Designing a minibinder against a TonB C-terminal domain

Target, a TonB C-terminal domain-containing protein from Alphaproteobacteria: MKHLILASLFVAGAAAAAPTLETGSGDWSNVPQMHPRGSATIDTDVVTAMIGLVDSGECNIPGQRPGRISMSVPFLTKFDAQGLAERVVIRPVGCTRADGLLAQEVRRMVETRIFRPEGGEQEGWFRGEIAFSYFRE

Starting binder, 74 residues: MKFEYKRERSKKNPDLIILIIIVIDEKGKRYNFLDIYIGRKNFTDEMAKKLFEAIKKALENGEDYFKVIIDFLE

The predicted pose of the binder on its target:
């Protein structure tokens, strides 16, 4: 183990109290949360495409099975000074195609103001979560 | 914290019922918590109420509400 790297981490950690959010980490608990407004927020076409990926076997997502999906998808959005979305990051669900569908849907919900910054701040990182189930007989 | 629900038919797929679980926070703000899409021919208003009450109970008790939904609809 290189002592220079460890020494840098010990010191730099305190000095790097920085705006950079590690979007690949699992711990977003310090990011302010936003909640969706309105009634049904997720598009039926997206839910249908998601179940289609599981039914066909293209996606093998832990805890999901043909005819049945129940999931909660945390996400991050970075807003600019005008309150417009610059970047959307979802927590991956275990299938690239499904991740793409979910990210696109999150972007739509953010761009249509279903999710938007709450409180006084409009700029920076905010976290949200979409939760849905789909059951077919 | 309080909970309500709505029952809607999907505009894009009329064979799907959407049960929407709504949270009302301490300030009285209402927001969508969970969308449940149900492709059952005989999913009645009475079943929607029963499912909602089971979900509400799980949420109030800090229990796994996805498990409640799966057990109810399976």
């Amino acid at each position: 183990m290189k002592h220079l790297i460890l020494a840098s981490l010990f010191v730099a950690g305190a000095a790097a109290a920085a705006p950079t959010l590690e979007t690949g980490s699992g711990d977003w608990s310090n990011v302010p949360q936003m909640h969706p407004r309105g009634s049904a927020t997720i598009d039926t076409d997206v839910v249908t495409a998601m179940i289609g990926l599981v039914d066909s076997g293209e996606c093998n997502i832990p805890g999901q099975r043909p005819g049945r999906i129940s999931m909660s998808v945390p996400f991050l959005t970075k807003f600019d000074a005008q309150g417009l979305a610059e970047r959307v990051v979802i927590r991956p669900v275990g299938c690239t195609r499904a991740d793409g569908l979910l990210a696109q849907e999150v972007r739509r919900m953010v761009e249509t103001r279903i999710f938007r910054p709450e409180g006084g701040e409009q700029e920076g990182w905010f976290r949200g979560e979409i939760a849905f189930s789909y059951f077919r007989e | 914290m309080k909970f309500e629900y709505k029952r809607e038919r999907s505009k894009k797929n009329p064979d799907l019922i959407i049960l929407i679980i709504i949270v009302i926070d301490e300030k009285g703000k209402r927001y969508n918590f969970l969308d449940i899409y149900i492709g059952r021919k005989n999913f009645t208003d009475e079943m929607a109420k029963k499912l909602f009450e089971a979900i509400k109970k799980a949420l109030e008790n800090g229990e796994d509400y996805f498990k409640v939904i799966i057990d109810f609809l399976e």

The site centres on the target's strand from Ala131 to Phe135, which pairs with the binder's third strand. On one side lie the target's loop from His35 to Asp43 and a helix bearing Thr44 and Val47. On the other, the target's Arg68, Ser70, Met71 and Ser72 face the binder's second helix.

Every structure and binding outcome here comes from computation, not experiment. Each step edits the binder and compares it with the reference, the best design so far. Edits come in pairs, so explanations are inferences.

1. Problem: Would N32D+F66E give a better binder than the starting design? Asn32 hydrogen-bonds to the backbone of the target's Ser39, and Phe66 rests on its Ser70, Met71 and Ser72. Solution: No, the prediction is a worse binder. Asp32 bonds to the target's Ala40 backbone instead, while Glu66 makes only a hydrogen bond to its Ser72. That may be poor compensation for a ring's broad contact.

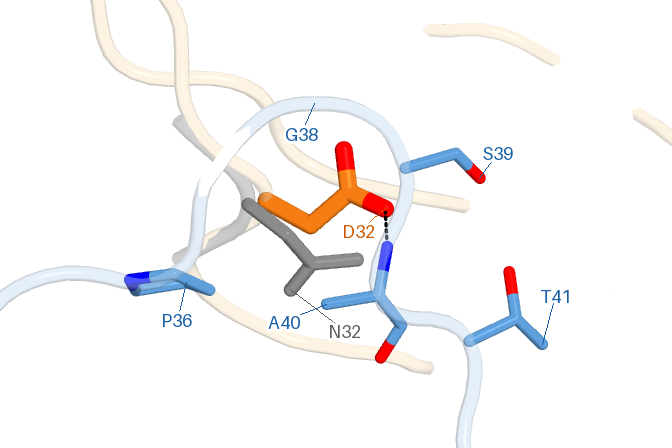
N32D near the target's Gly38, Ser39 and Ala40, with the old side chain gray, the new one orange and target residues blue. Each close-up shows one of several predicted models, with close polar atoms joined by dashes; the text follows the consensus of the predictions, so the two can differ.

2. Problem: How does I20L+F66Y change affinity? Ile20, in the second strand, grazes the target's Ala40, and Phe66 covers its Ser70 to Ser72. Solution: Predicted affinity falls sharply. Leu20 reaches the target's Thr41, but Tyr66 keeps only Ser70, and contacts with the target's Thr44 and Asp45 are lost elsewhere. The added hydroxyl may push the ring out of place.

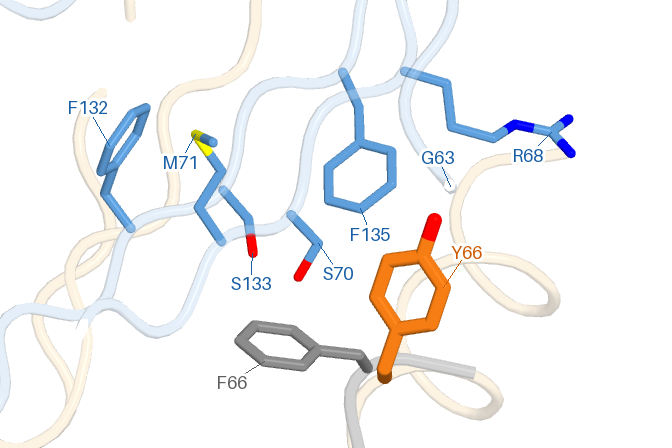
F66Y near the target's Ser70, Met71 and Phe135.

3. Problem: Is Y31H+D35E neutral for binding? Tyr31 lies against the target's His35 and Pro36. Asp35 hydrogen-bonds to the backbone of its Thr41 and Ile42 and pairs with its Ala131 and Ser133. Solution: No, it is predicted to be strongly detrimental. His31 keeps the same partners, but Glu35 loses the bonds to the target's Thr41 and Ala131. The longer acid may disturb the strand pairing.

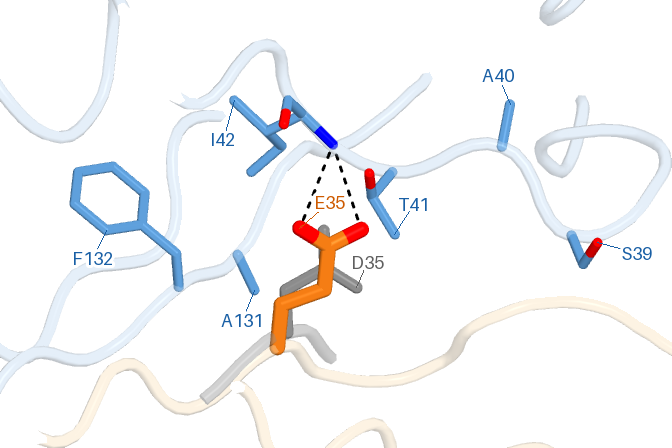
D35E near the target's Thr41, Ile42 and Ala131.

4. Problem: Would I36F+F66I bind better or worse than the reference? Ile36 touches the target's Ser133, and Phe66 sits on the adjacent target strand. Solution: Much worse, by prediction. The variant cannot be placed reliably on the target, so no contacts explain the result. Crowding at 36 and loss of the flat ring at 66 are both possibilities.

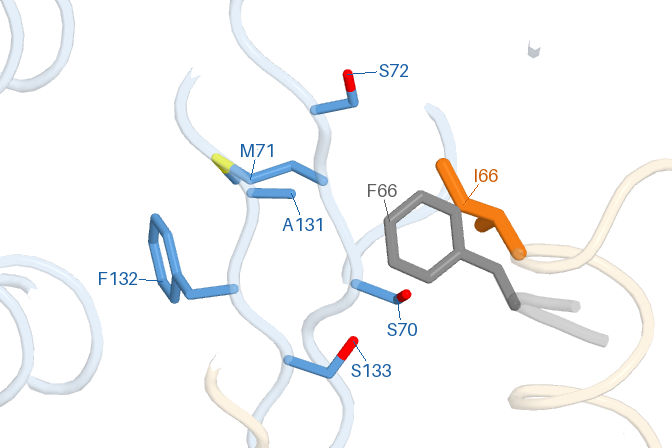
F66I near the target's Ser70, Met71 and Ser72.

5. Problem: Would L16F+I70Y make a better binder? Leu16, in a loop, touches the target's Tyr134, and Ile70, in the second helix, meets its Arg68 and Phe135. Solution: No, the expected binder is far worse. Phe16 keeps its partner, but Tyr70 loses the target's Phe135, and the binder's Glu74 loses its salt bridge to the target's Arg68. A large ring may fit badly between those target residues.

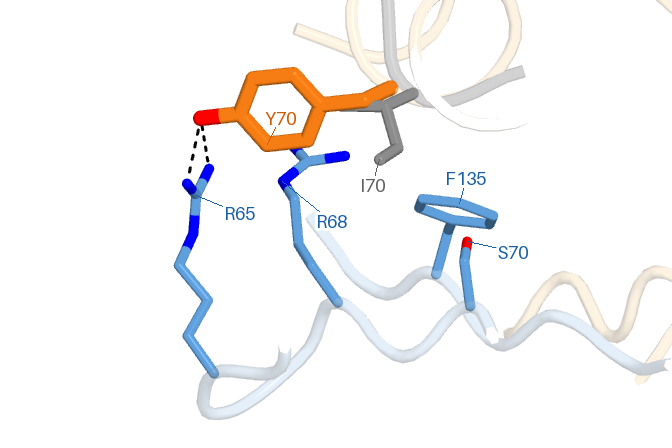
I70Y near the target's Arg68, Ser70 and Phe135.

6. Problem: What does K29E+G39K do to affinity? Lys29, in the third strand, has no lasting target contact. Gly39, just past that strand, makes a backbone hydrogen bond with the target's Phe135. Solution: Computed affinity drops steeply, and no dependable bound structure emerges. Either the charge reversal or a long side chain where the strand turns could be responsible.

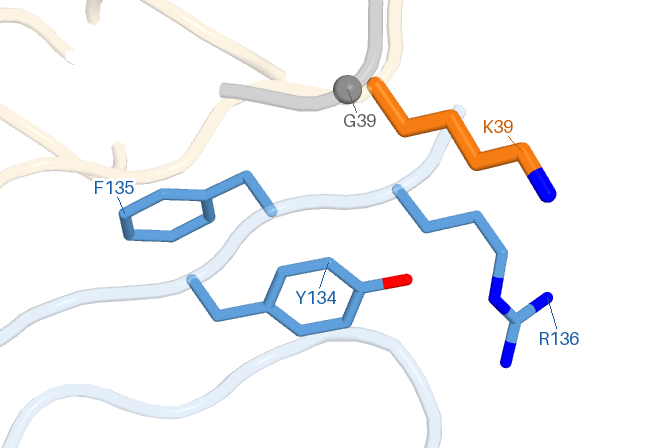
G39K near the target's Tyr134, Phe135 and Arg136.

7. Problem: Is I18Y+R40N a neutral change? Ile18, in the second strand, only brushes the target's Thr44, while the loop residue Arg40 forms a salt bridge with its Glu137. Solution: No, it is modelled as highly detrimental, and the binding position becomes uncertain. Asparagine cannot supply the salt bridge, but the added bulk at 18 could matter as much.

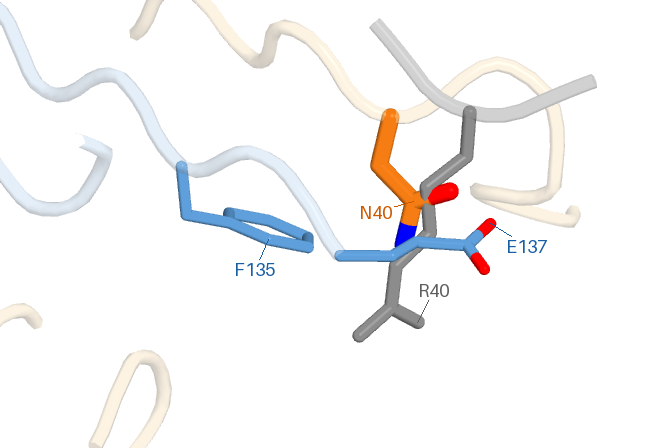
R40N near the target's Phe135 and Glu137.

8. Problem: Would E8L+L16Y bind better or worse? Glu8, in the first strand, has no consistent target partner, and Leu16 touches the target's Tyr134. Solution: It is predicted to bind worse than the reference. Leu8 finds no partner either, and Tyr16 keeps the old one. Elsewhere, contacts with the target's Ser39, Thr44 and Phe135 slip, suggesting a shift in how the binder sits.

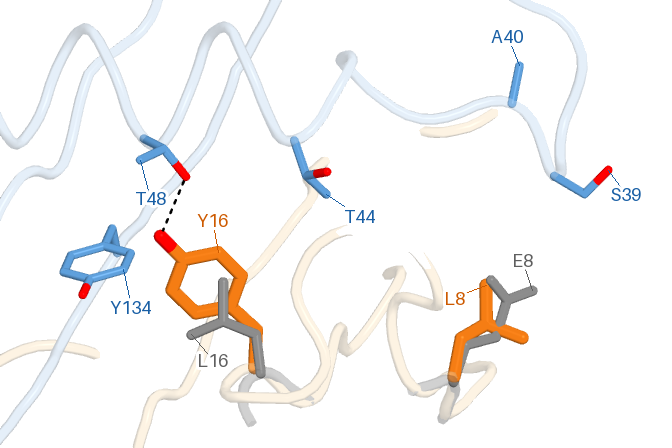
L16Y and E8L, with the target's Ser39, Thr44 and Tyr134.

9. Problem: Would N32S+Y37L improve on the reference? Asn32 bonds to the target's Ser39 backbone. Tyr37 pairs with the target strand, nestles among its Thr44, Val47 and Tyr134, and hydrogen-bonds to its Ile42 backbone. Solution: No, predicted binding is far worse. Ser32 gains bonds to the target's Gly38 and Ala40. Leu37 keeps the pairing and packing partners but loses the Ile42 bond, and the binder's Ser10 and Lys12 lose contacts with the target helix. Leucine may fill this pocket less well than a ring.

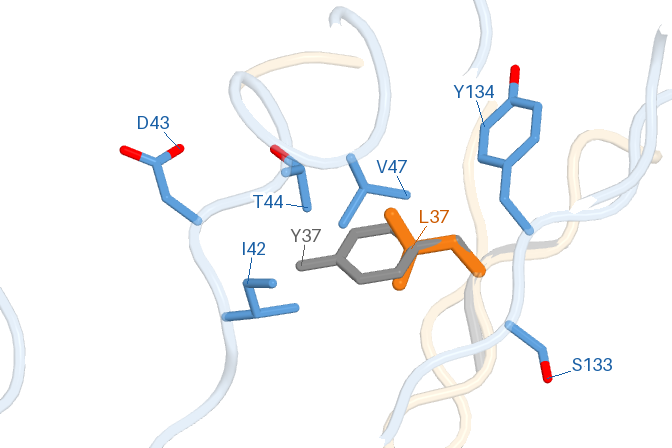
Y37L near the target's Ile42, Thr44, Val47 and Tyr134.

10. Problem: How does Y37D+I70Q affect affinity? Tyr37 fills the pocket by the target's Val47 and Tyr134, and Ile70 touches its Arg68 and Phe135. Solution: It is expected to lower affinity greatly, and no convincing complex forms. Placing a short, charged side chain in a largely hydrophobic pocket is a plausible cause, though Gln70 may contribute.

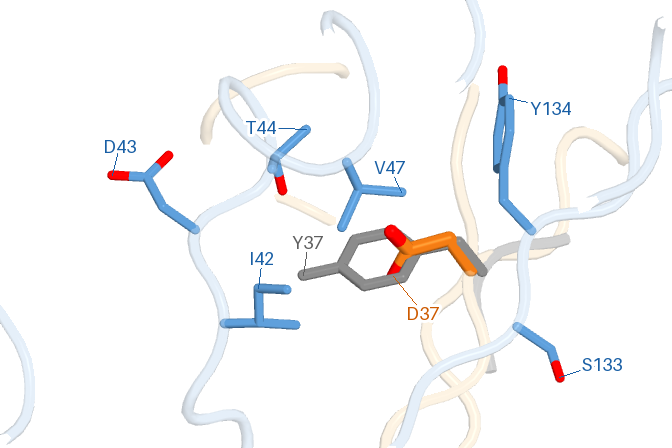
Y37D, laid onto the earlier design's pose, near the target's Ile42, Val47 and Tyr134.

11. Problem: Is D35Y+Y37F neutral? Both Asp35 and Tyr37 hydrogen-bond to the backbone of the target's Ile42, and Asp35 also bonds to that of Thr41. Solution: Yes, it is about neutral in the prediction. Tyr35 lies on the target's Thr41 and Ile42 and bonds to its Ala40 backbone, while Phe37 touches its Ile42, Val47 and Tyr134. Strand pairing survives, so the original side-chain hydrogen bonds appear replaceable.

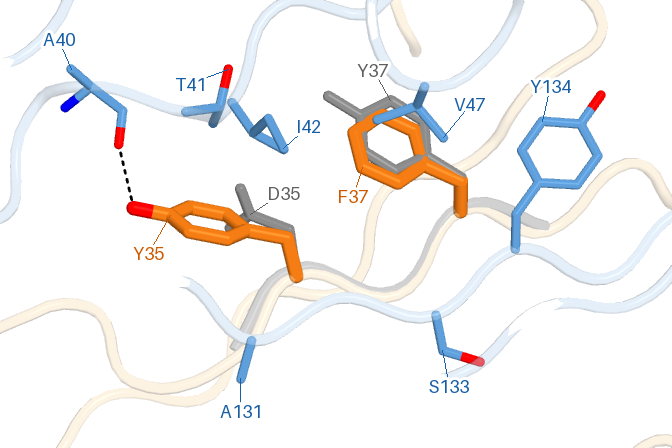
Y37F and D35Y near the target's Thr41, Ile42, Val47 and Tyr134.

12. Problem: Would I69F+L73Y bind better or worse? Ile69 and Leu73, a helical turn apart, both press on the target's Phe135. Solution: The computed result is far worse than the reference. Both new rings touch that residue, and Phe69 also reaches the target's Ser133, but the binder's Ile70 loses its contacts. The extra bulk may prop the helix away from the target.

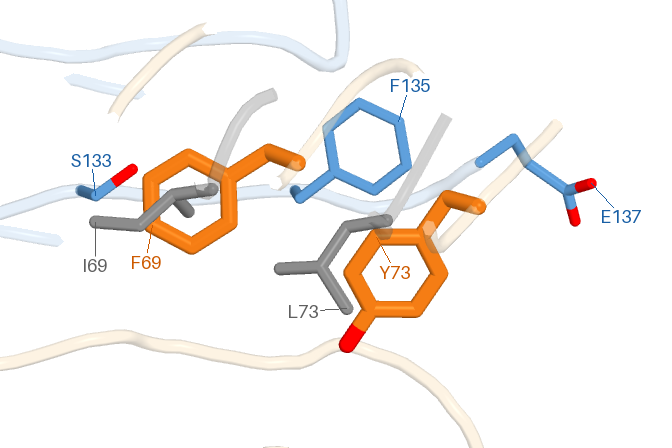
I69F and L73Y near the target's Ser133, Phe135 and Glu137.

13. Problem: Would K29R+N32A give a better binder? Lys29 holds no regular contact with the target, and Asn32 touches and hydrogen-bonds to the target's Ser39. Solution: Yes, a better binder is predicted, and it becomes the reference. Arg29 forms a salt bridge with the target's Glu118, perhaps through its longer reach. Ala32 still touches the target's Ser39 and gains a backbone bond with Gly38. Ser32 made that bond too in step 9, so it alone does not ensure a gain.

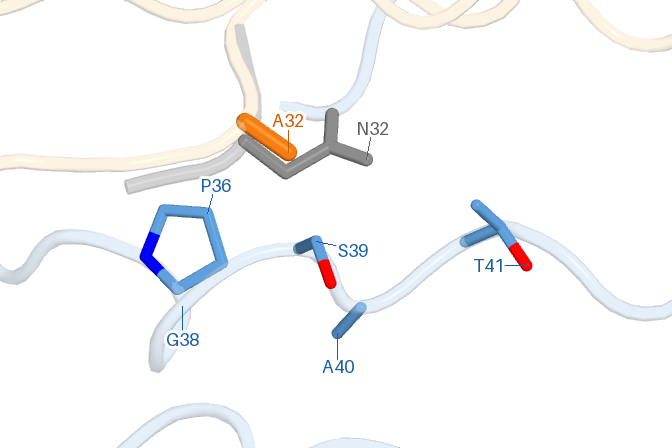
N32A near the target's Gly38, Ser39 and Ala40.

14. Problem: How does Y37F+I70D change affinity? Tyr37 bonds to the target's Ile42 backbone from its pocket, and Ile70 lies against the target's Arg68 and Phe135. Solution: Predicted affinity rises, and both edits carry forward. Phe37 keeps the packing and strand pairing without the hydroxyl. Asp70 makes a backbone hydrogen bond to the target's Arg68, although the binder's Glu74 loses a salt bridge to the target's Arg65. An acid plausibly suits this positively charged patch.

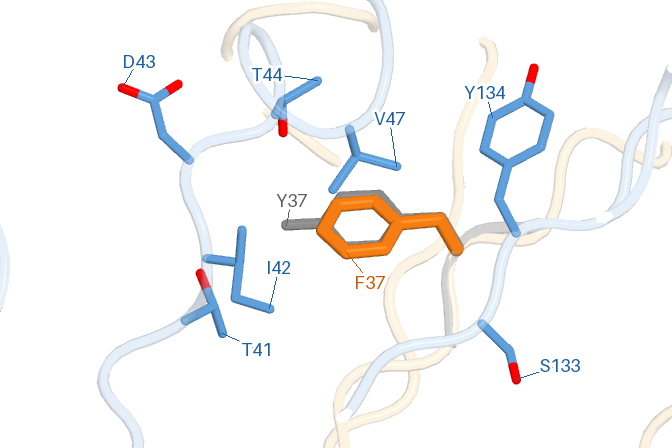
Y37F near the target's Thr44, Val47 and Tyr134.

15. Problem: Is D35S+G39P a neutral change? Asp35 now touches the target's Thr41 and bonds to its Ile42 backbone. Gly39 makes backbone bonds with the target's Phe135 and Glu137. Solution: No, it is modelled as beneficial and becomes the reference. Ser35 gives up the Ile42 bond but keeps the strand pairing, and the binder's Phe37 gains contact with the target's Ile42. Pro39 trades the backbone bonds for packing on the target's Tyr134, Phe135 and Arg136. Its ring may also stiffen the turn.

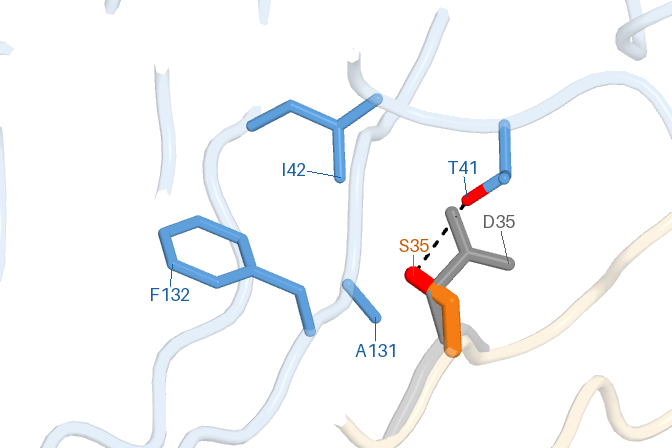
D35S near the target's Thr41, Ile42 and Ala131.

16. Problem: Would L16Y+A32H bind better or worse? Leu16 now rests on the target's Thr44, while Ala32 touches its Ser39 and pairs with its Gly38. Solution: Worse than the reference, as computed. Tyr16 bonds to the target's Tyr134 and Arg136, but the binder's Pro39 loses contact with that tyrosine. His32 shifts to the target's Ala40 and Thr41, dropping the Gly38 bond. Both larger side chains may gain contacts by displacing more useful ones.

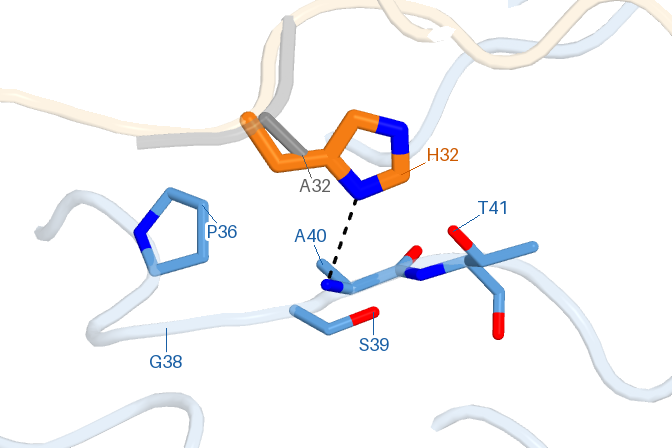
A32H near the target's Gly38, Ser39, Ala40 and Thr41.

17. Problem: Would A32Y+L34R yield a better binder? Ala32 sits close against the target's Gly38 and Ser39, and Leu34 covers its Ala131 and Phe132. Solution: No, the prediction is far worse. Arg34 adds hydrogen bonds to the target's Met71, Ser72, Phe132 and Ser133, but Tyr32 loses the Gly38 bond, and the binder's Arg29 loses its salt bridge. Crowding the loop, or burying a charge, may outweigh the new bonds.

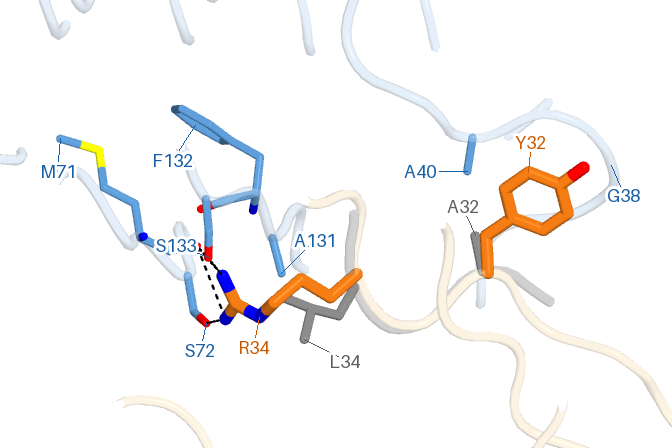
L34R and A32Y near the target's Gly38, Ser72, Ala131 and Phe132.

18. Problem: What does I22L+D70N do to affinity? Ile22, in the second strand, skims the target's Ser39. Asp70 now forms a salt bridge with the target's Arg68 and touches its Phe135. Solution: Predicted affinity is essentially unchanged, and the reference stays. Leu22 settles onto the target's Ser39, while Asn70 touches its Arg68 and hydrogen-bonds to its Ser70. These contacts may offset the lost salt bridge.

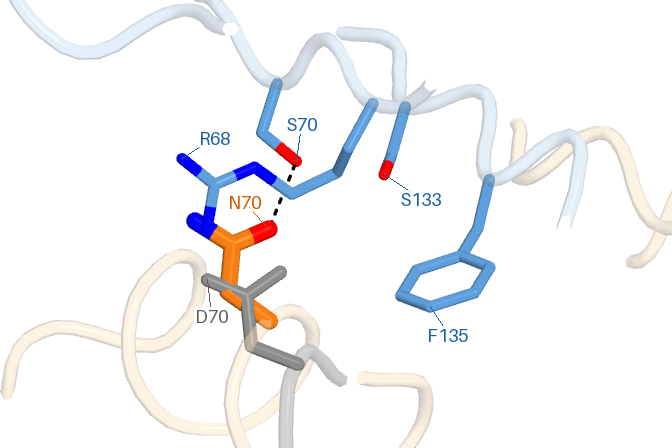
D70N near the target's Arg68, Ser70 and Phe135.

19. Problem: Is S10R+L16V neutral for binding? Both are loop positions beside the target's Thr44, which Ser10 scarcely reaches and Leu16 leans on. Solution: Yes, it is predicted to be roughly neutral, so neither edit is kept. Arg10 hydrogen-bonds to the target's Thr41 and Thr44, but Val16 draws back, and the binder's Lys12 loses its salt bridge to the target's Asp43. Gains and losses seem to cancel.

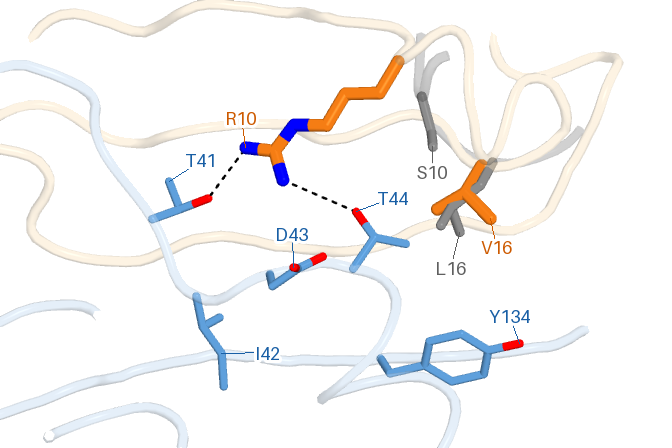
S10R and L16V near the target's Thr41, Asp43 and Thr44.

The best design comes from step 15 and carries K29R+N32A+D35S+Y37F+G39P+I70D. It is predicted to bind far better than the starting design, with a confidently modelled interface.

Final binder: MKFEYKRERSKKNPDLIILIIIVIDEKGRRYAFLSIFIPRKNFTDEMAKKLFEAIKKALENGEDYFKVIDDFLE

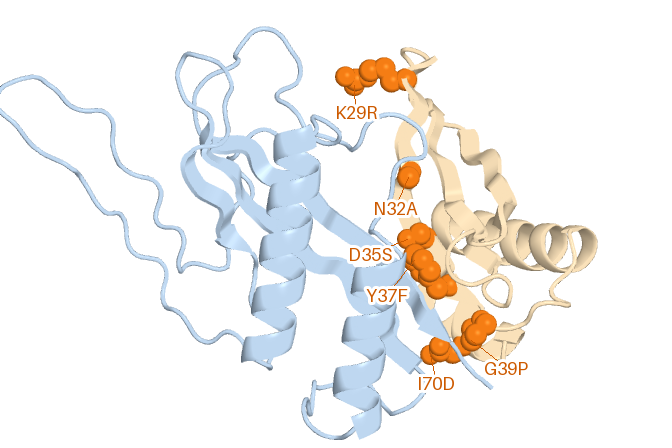
The whole final complex, with the target pale blue, the binder pale orange and side chains that differ from the start as orange spheres.

What does this target want? The predictions favor an intact strand, with binder positions 35 and 37 paired to the target's Ala131, Ser133 and Phe135. Position 37 suits an aromatic ring among the target's Ile42, Thr44, Val47 and Tyr134, with no need for a hydroxyl. The best design has serine at 35, although tyrosine is tolerated alongside Phe37. It also has a small alanine at 32 against the target's loop, leucine at 34 over its Ala131 and Phe132, and proline at 39 where the strand ends.

On the binder's helix, the predictions favor Phe66 over the target's Ser70 and Met71, aliphatic residues at 69 and 73 near its Phe135, and a short polar residue, aspartate or asparagine, at 70 beside its Arg68. At the rim, the binder's Arg29 faces the target's Glu118, Arg40 faces Glu137, and Lys12 faces Asp43 and Asp45.

The predictions argue against replacing the binder's Phe66, removing the ring at 37, placing glutamate at 35, or adding rings at 16, 32, 36, 69, 70 or 73. Each warning rests on paired edits, so the blame may be shared. Extra hydrogen bonds alone are a poor guide to predicted binding, since they can come at the cost of the existing fit.